# A nanobody against a bacterial DUF1488 domain-containing protein

Target, a DUF1488 domain-containing protein: MTTRGFHRTLRGYHDGYRFVLTITSSDHDVFSYTAAVDGTEVELRPEGLIRSKSDAMQLGMAAVERHVAGLASRR

Starting nanobody, numbered sequentially along the chain: EVQLVESGGGLVQAGESLRLSCAASGSVSSFSYVGWYRQPPGKQREGVAAIYAGIYRDYAESVKGRFAISKANAKNTVYLQMNSLRPEDTAVYYCKVLHRGVAYWGQGTQVTVSS

Structure prediction before any mutation:
Amino acid sequence: MTTRGFHRTLRGYHDGYRFVLTITSSDHDVFSYTAAVDGTEVELRPEGLIRSKSDAMQLGMAAVERHVAGLASRR
Amino acid sequence: EVQLVESGGGLVQAGESLRLSCAASGSVSSFSYVGWYRQPPGKQREGVAAIYAGIYRDYAESVKGRFAISKANAKNTVYLQMNSLRPEDTAVYYCKVLHRGVAYWGQGTQVTVSS
């Protein structure tokens, strides 16, 4: 069994909310991400194929920021 | 709306160092992504260095070991320390941040490295 497609997990805070962003890759240099804010899974929007680590990381961070912005407005 | 102002560019000799600064203004208090891009003459803009989540740093292969990105939390300022500069580092350098899922760019600062 191989552990290809290195997994990277980024943890931090945005606007006081804790987030976790996970980036994964496949054999064809296709990247995916998942994210959670304070344990709540962030809604992902299909963006087509993600071909670079940088794009996946930026898209993931954008999703976290949008989620957090929605939480702040509901307060 | 985020306004970004880069500074610190200039003309230097190969092997010298420069430190770029990017100051954020307006109502933004923090960013989950900050980074530097550059556009060499006649080429497309390319990523140089980034901080994700305030702690994870990533660099283009061509600058690893020579450039260092950092952030002064209290001042909303991002720095790019550029050491051992080469003529191929000549470019307009742009600061980029994400705020509420939207990317904002500075106007750029010119770095020219002569041989």
């Amino acid at each position: 069994m191989t552990t290809r497609g290195f997994h990277r997990t980024l943890r931090g805070y945005h606007d006081g909310y804790r987030f976790v962003l996970t980036i994964t890759s496949s054999d064809h240099d296709v990247f995916s991400y998942t994210a959670a804010v304070d344990g709540t899974e962030v809604e992902l929007r299909p963006e087509g194929l993600i071909r670079s680590k940088s794009d996946a990381m930026q898209l993931g961070m954008a999703a976290v920021e949008r989620h957090v912005a929605g939480l702040a407005s509901r307060r | 709306e985020v306004q970004l102002v880069e500074s610190g560019g200039g003309l230097v000799q190969a092997g010298e160092s420069l430190r770029l600064s990017c100051a954020a203004s307006g109502s933004v208090s923090s960013f989950s992504y900050v980074g530097w891009y550059r556009q060499p003459p006649g080429k497309q803009r390319e990523g140089v260095a980034a901080i994700y989540a305030g702690i994870y740093r990533d660099y283009a292969e061509s600058v690893k070991g020579r450039f260092a990105i950092s952030k002064a939390n209290a001042k909303n300022t991002v720095y790019l320390q550029m050491n051992s500069l080469r003529p191929e580092d000549t470019a307009v350098y742009y600061c980029k941040v994400l705020h509420r899922g939207v990317a904002y760019w500075g106007q750029g600062t010119q770095v020219t490295v002569s041989s």

All structures and outcomes described here were predicted by computation, and none was measured in an experiment.

## The CDR loops facing the target helix

Design 1 made the substitution H99→R in the binder's CDR3, where the histidine formed a backbone hydrogen bond to target E65. Predicted affinity following H99→R was maintained, and the starting sequence remained the working design. R99 kept the same bond while several contacts shifted elsewhere. A bond made through the backbone probably depended little on which of the two side chains was present.

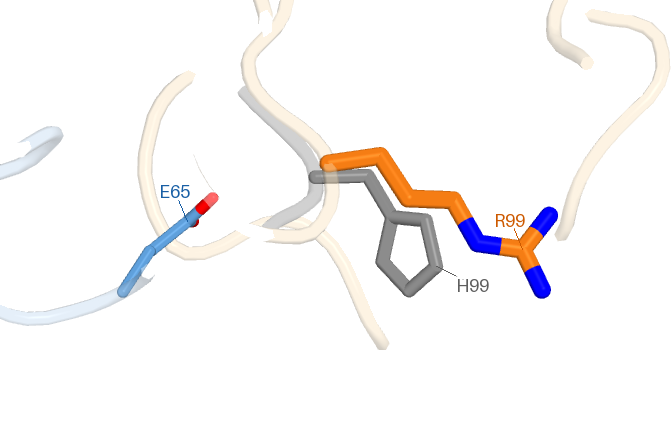
H99→R beside target E65, with the old side chain in gray, the new one in orange and the target residue in blue. The close-ups each come from a single predicted structure, whose polar contacts are dashed; only those that persist from model to model count as bonds in the text.

Design 2 introduced Y33→Q in CDR1, where the tyrosine rested against target Q58. Carrying Y33→Q, the binder was impaired in predicted binding, and the substitution was dropped. No reliable bound structure emerged. Glutamine can hydrogen-bond but lacks a broad, flat ring, so lost packing was a plausible cause.

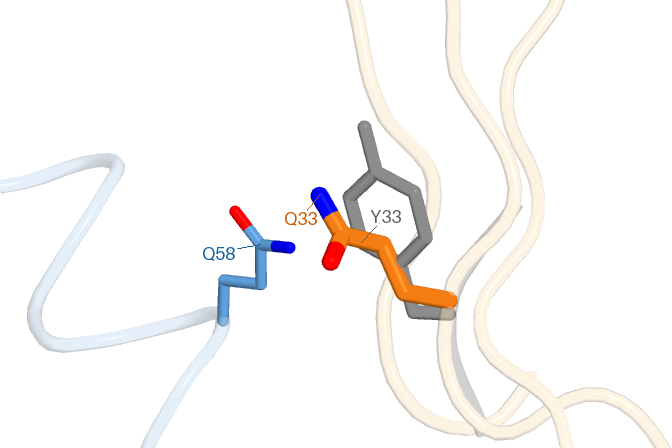
Y33→Q, shown with target Q58.

Design 3 combined F31→W, I55→N and G101→N, one in each CDR. Binder F31 grazed target E65, I55 grazed target R11, and G101 made a backbone hydrogen bond to target E65. Computed affinity after these substitutions was reduced, and none was kept. The binder could not be placed with confidence, and the loss could not be assigned to any one change.

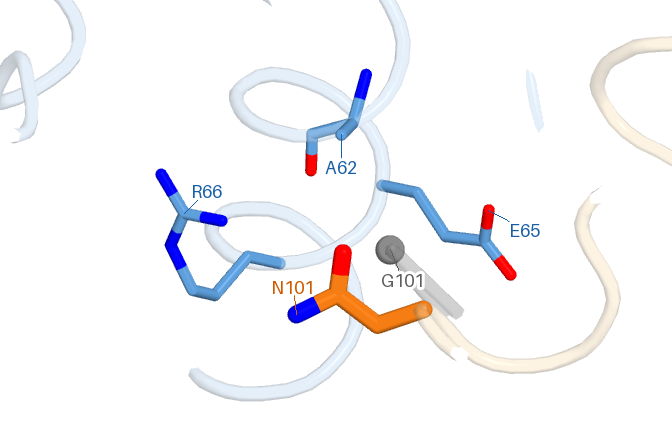
G101→N, shown with target A62, E65 and R66.

Design 4 made D58→N in CDR2, replacing an aspartate that formed a salt bridge with target K53. The variant was predicted to leave the binder less able to bind, and it was set aside. Its bound arrangement was uncertain. Asparagine has nearly the shape of aspartate without the charge, which suggested that a negative charge mattered here.

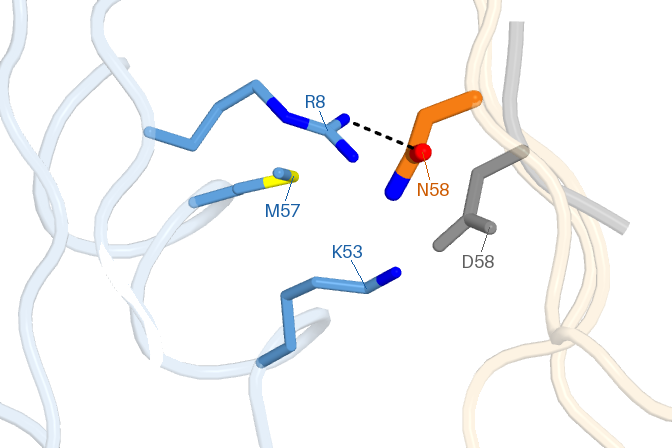
D58→N, shown with target R8, K53 and M57.

Design 5 introduced Y52→W in CDR2. The tyrosine lay against target L10 and M57 and hydrogen-bonded to target S54. In this binder, Y52→W impaired modelled binding, so the working design stayed as it was. There was no dependable complex to inspect, but the larger indole ring may have fitted poorly between the target's strand and helix.

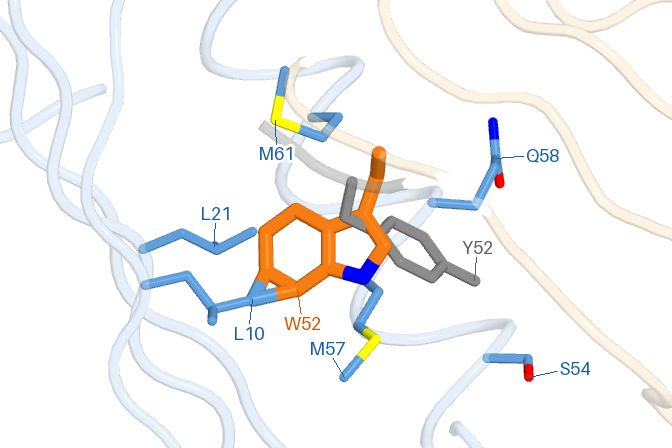
Y52→W, shown with target residues including L10, S54, M57 and M61.

## CDR3 and the start of CDR1

Design 6 made V102→E in CDR3, where the valine had no consistent contact with the target. With the working design as reference, predicted affinity increased greatly, and this variant became the new working design. E102 formed a salt bridge with target R45, outside the main binding patch. The longer, acidic side chain probably reached a positive charge that valine could not use.

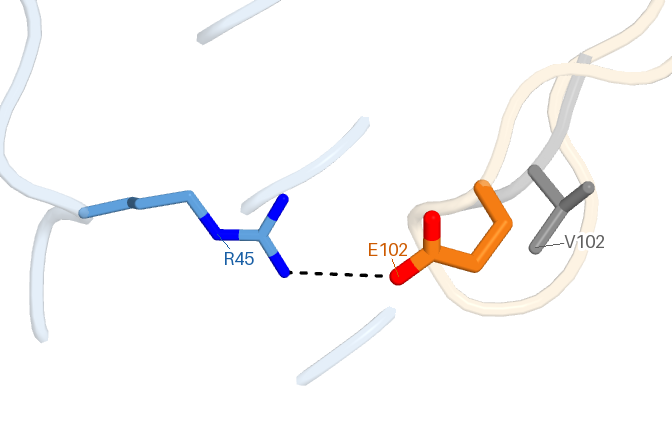
V102→E, shown with target R45.

Design 7 repeated H99→R, now with binder E102 in place. The histidine again made a backbone hydrogen bond to target E65. Carrying the arginine, the binder was impaired in predicted binding relative to the working design, and H99 stayed. R99 only brushed target E65, and binder Y37 lost its hydrogen bond to target Q58, although some packing was gained elsewhere. The lost bonds may explain why a substitution tolerated in the starting sequence was costly in this one.

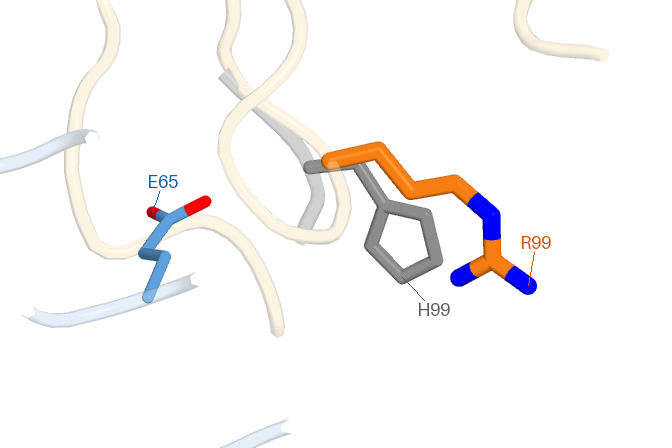
H99→R, shown with target E65.

Design 8 introduced S30→P in CDR1, where the serine made a backbone hydrogen bond to target H14. Expected affinity after S30→P was essentially unchanged, and the proline was not adopted. P30 made only glancing contact with target H14. Either the bond contributed little, or a stiffer loop made up for its loss.

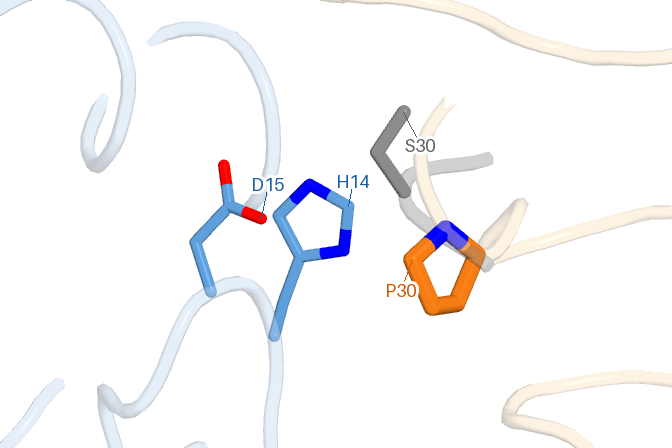
S30→P, shown with target H14 and D15.

## Around target M57 and Q58

Design 9 made Y52→I. In the working design, this tyrosine hydrogen-bonded to target S54 and leaned on target M57. The variant was predicted to leave the binder better able to bind, and it was carried forward alongside E102.

I52 gave up the hydrogen bond and nestled against target L10, M57 and M61. Binder Y37 switched its hydrogen bond from target Q58 to D55, while binder S32 lost some contact with target E65. Taken with the tryptophan result, this suggested that the leucine and methionine patch preferred a compact, branched hydrocarbon to a large ring.

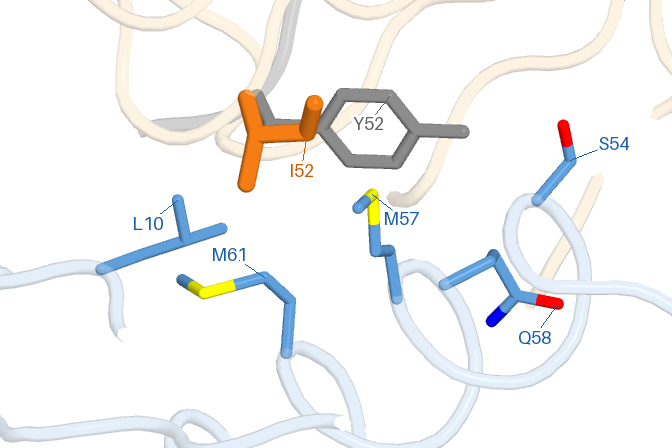
Y52→I, shown with target L10, S54, M57, Q58 and M61.

Design 10 introduced V34→L in CDR1, at a residue with no lasting target contact. The substitution had no appreciable effect on computed binding and was not kept. L34 did not engage the target either, so this conservative exchange probably left the binding surface much as it was.

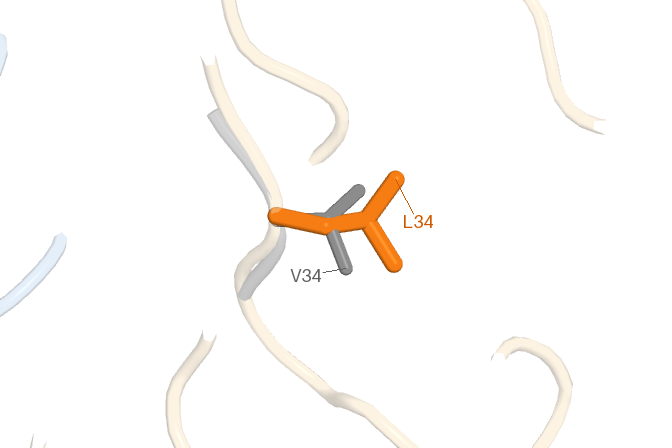
V34→L, with no target residue near enough to be drawn.

Design 11 combined D58→E, K96→L and H99→R. Binder D58 formed salt bridges with target R8 and K53 and lay against target K53 and M57. Binder K96 formed a salt bridge with target D55 and both packed against and hydrogen-bonded to target Q58, while H99 now only skimmed target E65. Predicted affinity following the three substitutions increased, and all three entered the working design.

E58 retained the bridge to target R8 and the contact with M57, L96 sat against target Q58, and R99 still hardly met target E65. Binder S32 moved its hydrogen bond from target E65 to H14. Glutamate's extra reach may have suited the arginine, and leucine may have supplied packing without the cost of burying a charge. Neither was tested alone, however, so the gain belonged to the set.

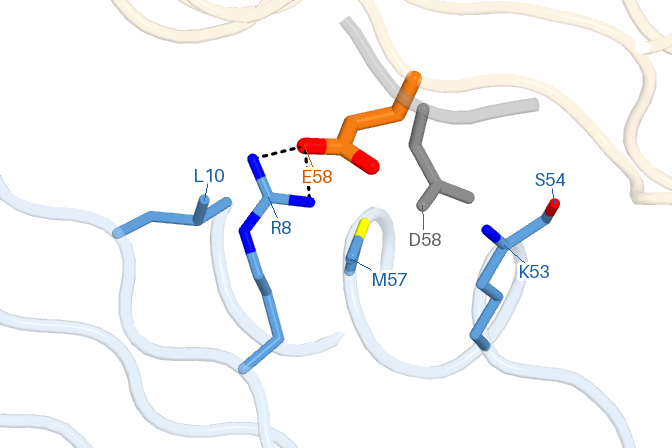
D58→E, shown with target R8, L10, K53, S54 and M57.

## CDR2 and CDR1 beside the target strands

Design 12 made G54→D, I55→V and R57→F in CDR2. Of the old residues, I55 lightly touched target R11, and the other two had no stable target contact. Carrying these substitutions, the binder was about unchanged in predicted binding, and none was retained. The new side chains found no steady partners. Polar contacts were traded elsewhere, with binder E58 replacing binder E61 in a salt bridge to target K53, and the gains and losses may have cancelled.

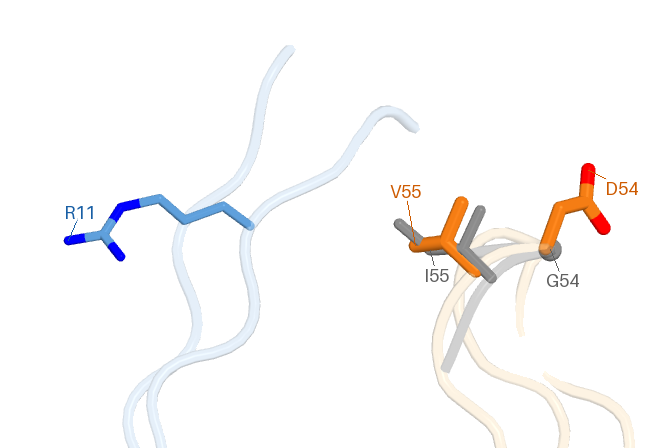
I55→V and G54→D, shown with target R11.

Design 13 tested I55→V alone, shortening the side chain that grazed target R11. Modelled affinity after I55→V was about the same, and isoleucine stayed. V55 had no persistent target contact, which implied that the original touch was worth little.

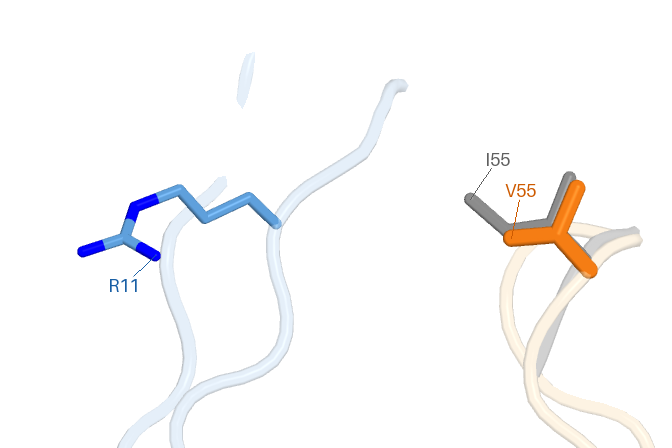
I55→V, shown with target R11.

Design 14 combined S32→F, E58→D and G101→F. Binder S32 hydrogen-bonded to and rested on target H14, E58 bridged to target R8 and touched M57, and G101 made backbone hydrogen bonds to target E65 and R66. The variant was predicted to leave the binder far less able to bind, and it was discarded.

F32 contacted target H14, F19, M61, V64 and E65, and D58 paired with target R8 and K53. F101 lay on target A62, E65 and R66 but kept its backbone bond only to E65. Binder E61 lost its salt bridge to target K53. The two rings may have crowded polar groups and displaced hydrogen bonds, though this design could not separate the three effects.

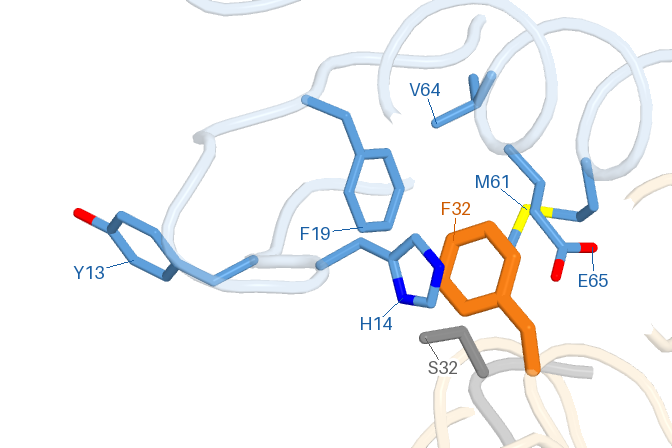
S32→F, shown with target Y13, H14, F19, M61, V64 and E65.

Design 15 made S32→L alone, again replacing the serine that hydrogen-bonded to target H14. When introduced into the working design, it impaired predicted binding and was not kept. L32 packed against target H14, F19, M61 and E65 without the hydrogen bond. Wider hydrophobic contact apparently did not compensate for losing a small, polar side chain beside a histidine and a glutamate.

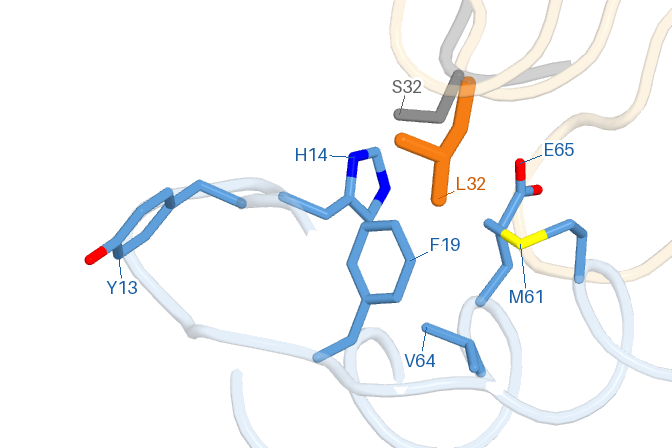
S32→L, shown with target residues including H14, F19, M61 and E65.

Design 16 tested R57→F alone, at a CDR2 arginine with no steady partner on the target. Computed affinity following R57→F was maintained, and the working design did not change. F57 also stayed clear of the target, which probably explained the tolerance. Binder G101 lost its backbone bond to target R66 at no evident cost.

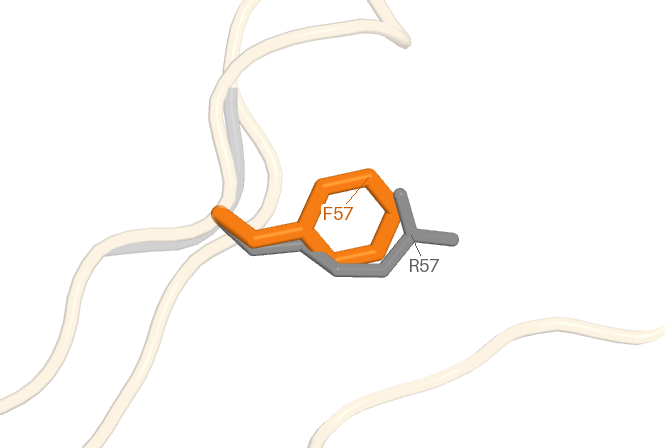
R57→F, with no target residue close enough to be drawn.

## Side chains over the target helix

Design 17 introduced L96→Y in CDR3, where the leucine rested on target Q58. Carrying L96→Y, the binder was severely impaired in predicted binding, and leucine stayed. Y96 still lay against target Q58. Binder G101 lost its bond to target R66, but that had been harmless in the previous design, so the contacts did not explain the drop. The rigid ring may have been too bulky for a site that had accepted lysine and leucine.

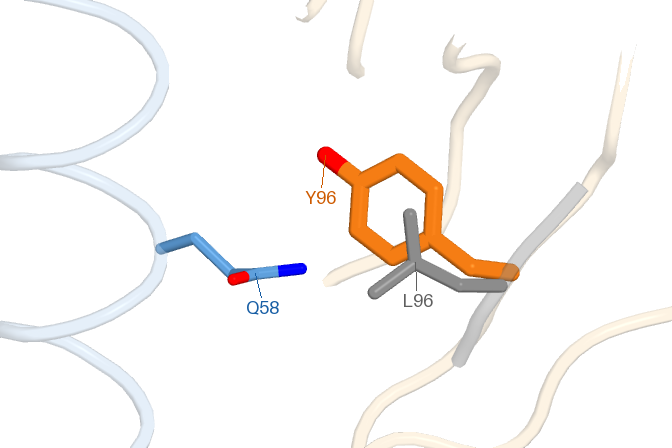
L96→Y, shown with target Q58.

Design 18 made E58→A, at the glutamate that paired with target R8 and lay against target M57. Predicted affinity after E58→A was sharply reduced, and the substitution was rejected. A58 still touched target M57 but could form no salt bridge, and binder S32 shifted its hydrogen bond from target H14 to E65. Together with D58→N, this pointed to a need for negative charge near target R8 and K53.

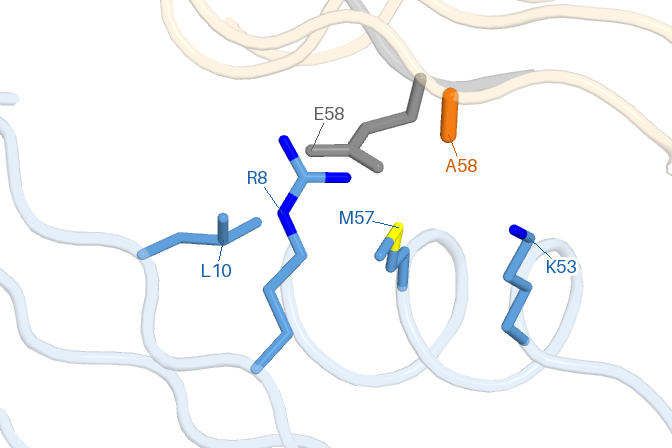
E58→A, shown with target R8, L10, K53 and M57.

Design 19 introduced Y33→F, removing the hydroxyl from a ring that packed against target Q58 and M61. The variant was expected to leave the binder less able to bind, and it was not adopted. F33 kept both contacts and added target M57. Elsewhere, among other shifts, binder Y37 lost its bond to target D55, and binder S32 exchanged target H14 for E65 as its partner. The hydroxyl had no identified hydrogen bond to the target, so its role may have been indirect, perhaps in positioning the ring or its neighbours.

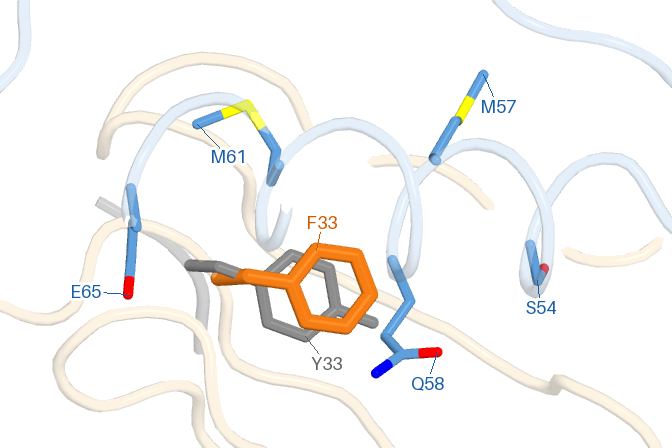
Y33→F, shown with target S54, M57, Q58, M61 and E65.

## The whole interface

The best binder overall was design 11, which carried Y52→I, D58→E, K96→L, H99→R and V102→E. It was predicted to bind far better than the starting nanobody, and its interface was modelled with confidence.

Final sequence: EVQLVESGGGLVQAGESLRLSCAASGSVSSFSYVGWYRQPPGKQREGVAAIIAGIYREYAESVKGRFAISKANAKNTVYLQMNSLRPEDTAVYYCLVLRRGEAYWGQGTQVTVSS

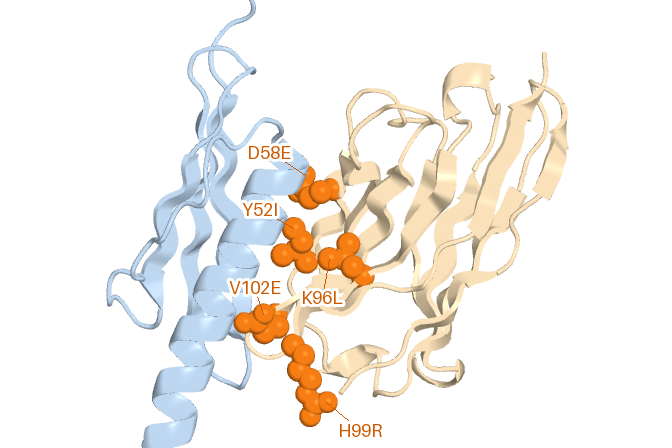
The final complex, with the target in pale blue, the binder in pale orange and the side chains that differ from the start as orange spheres.

In CDR2, the predictions favored a compact hydrophobic residue at binder position 52, against target L10, M57 and M61, and an acid at position 58, near target R8 and K53. In CDR1, they favored a small, polar serine at 32, beside target H14, and tyrosine at 33, over target Q58 and M61.

In CDR3, glutamate at 102 gave the largest predicted gain, although its salt bridge to target R45 was not among the final contacts, leaving the reason uncertain. Leucine at 96 suited target Q58, with the caveat that it arrived in a combination. Binder L98 packed along the target helix, and positions 100 and 101 held target E65 through backbone hydrogen bonds.

The predictions argued against neutralizing binder position 58, placing tryptophan at 52 or tyrosine at 96, putting a bulky hydrophobic residue at 32, or replacing Y33 even with phenylalanine. Both combinations that replaced G101 fared worse, though its role was never isolated, and arginine at 99 showed no benefit alone. Single substitutions at 30, 34, 55 and 57 made little difference. Across these models, matching the local charge and available space counted for more than touching additional target residues.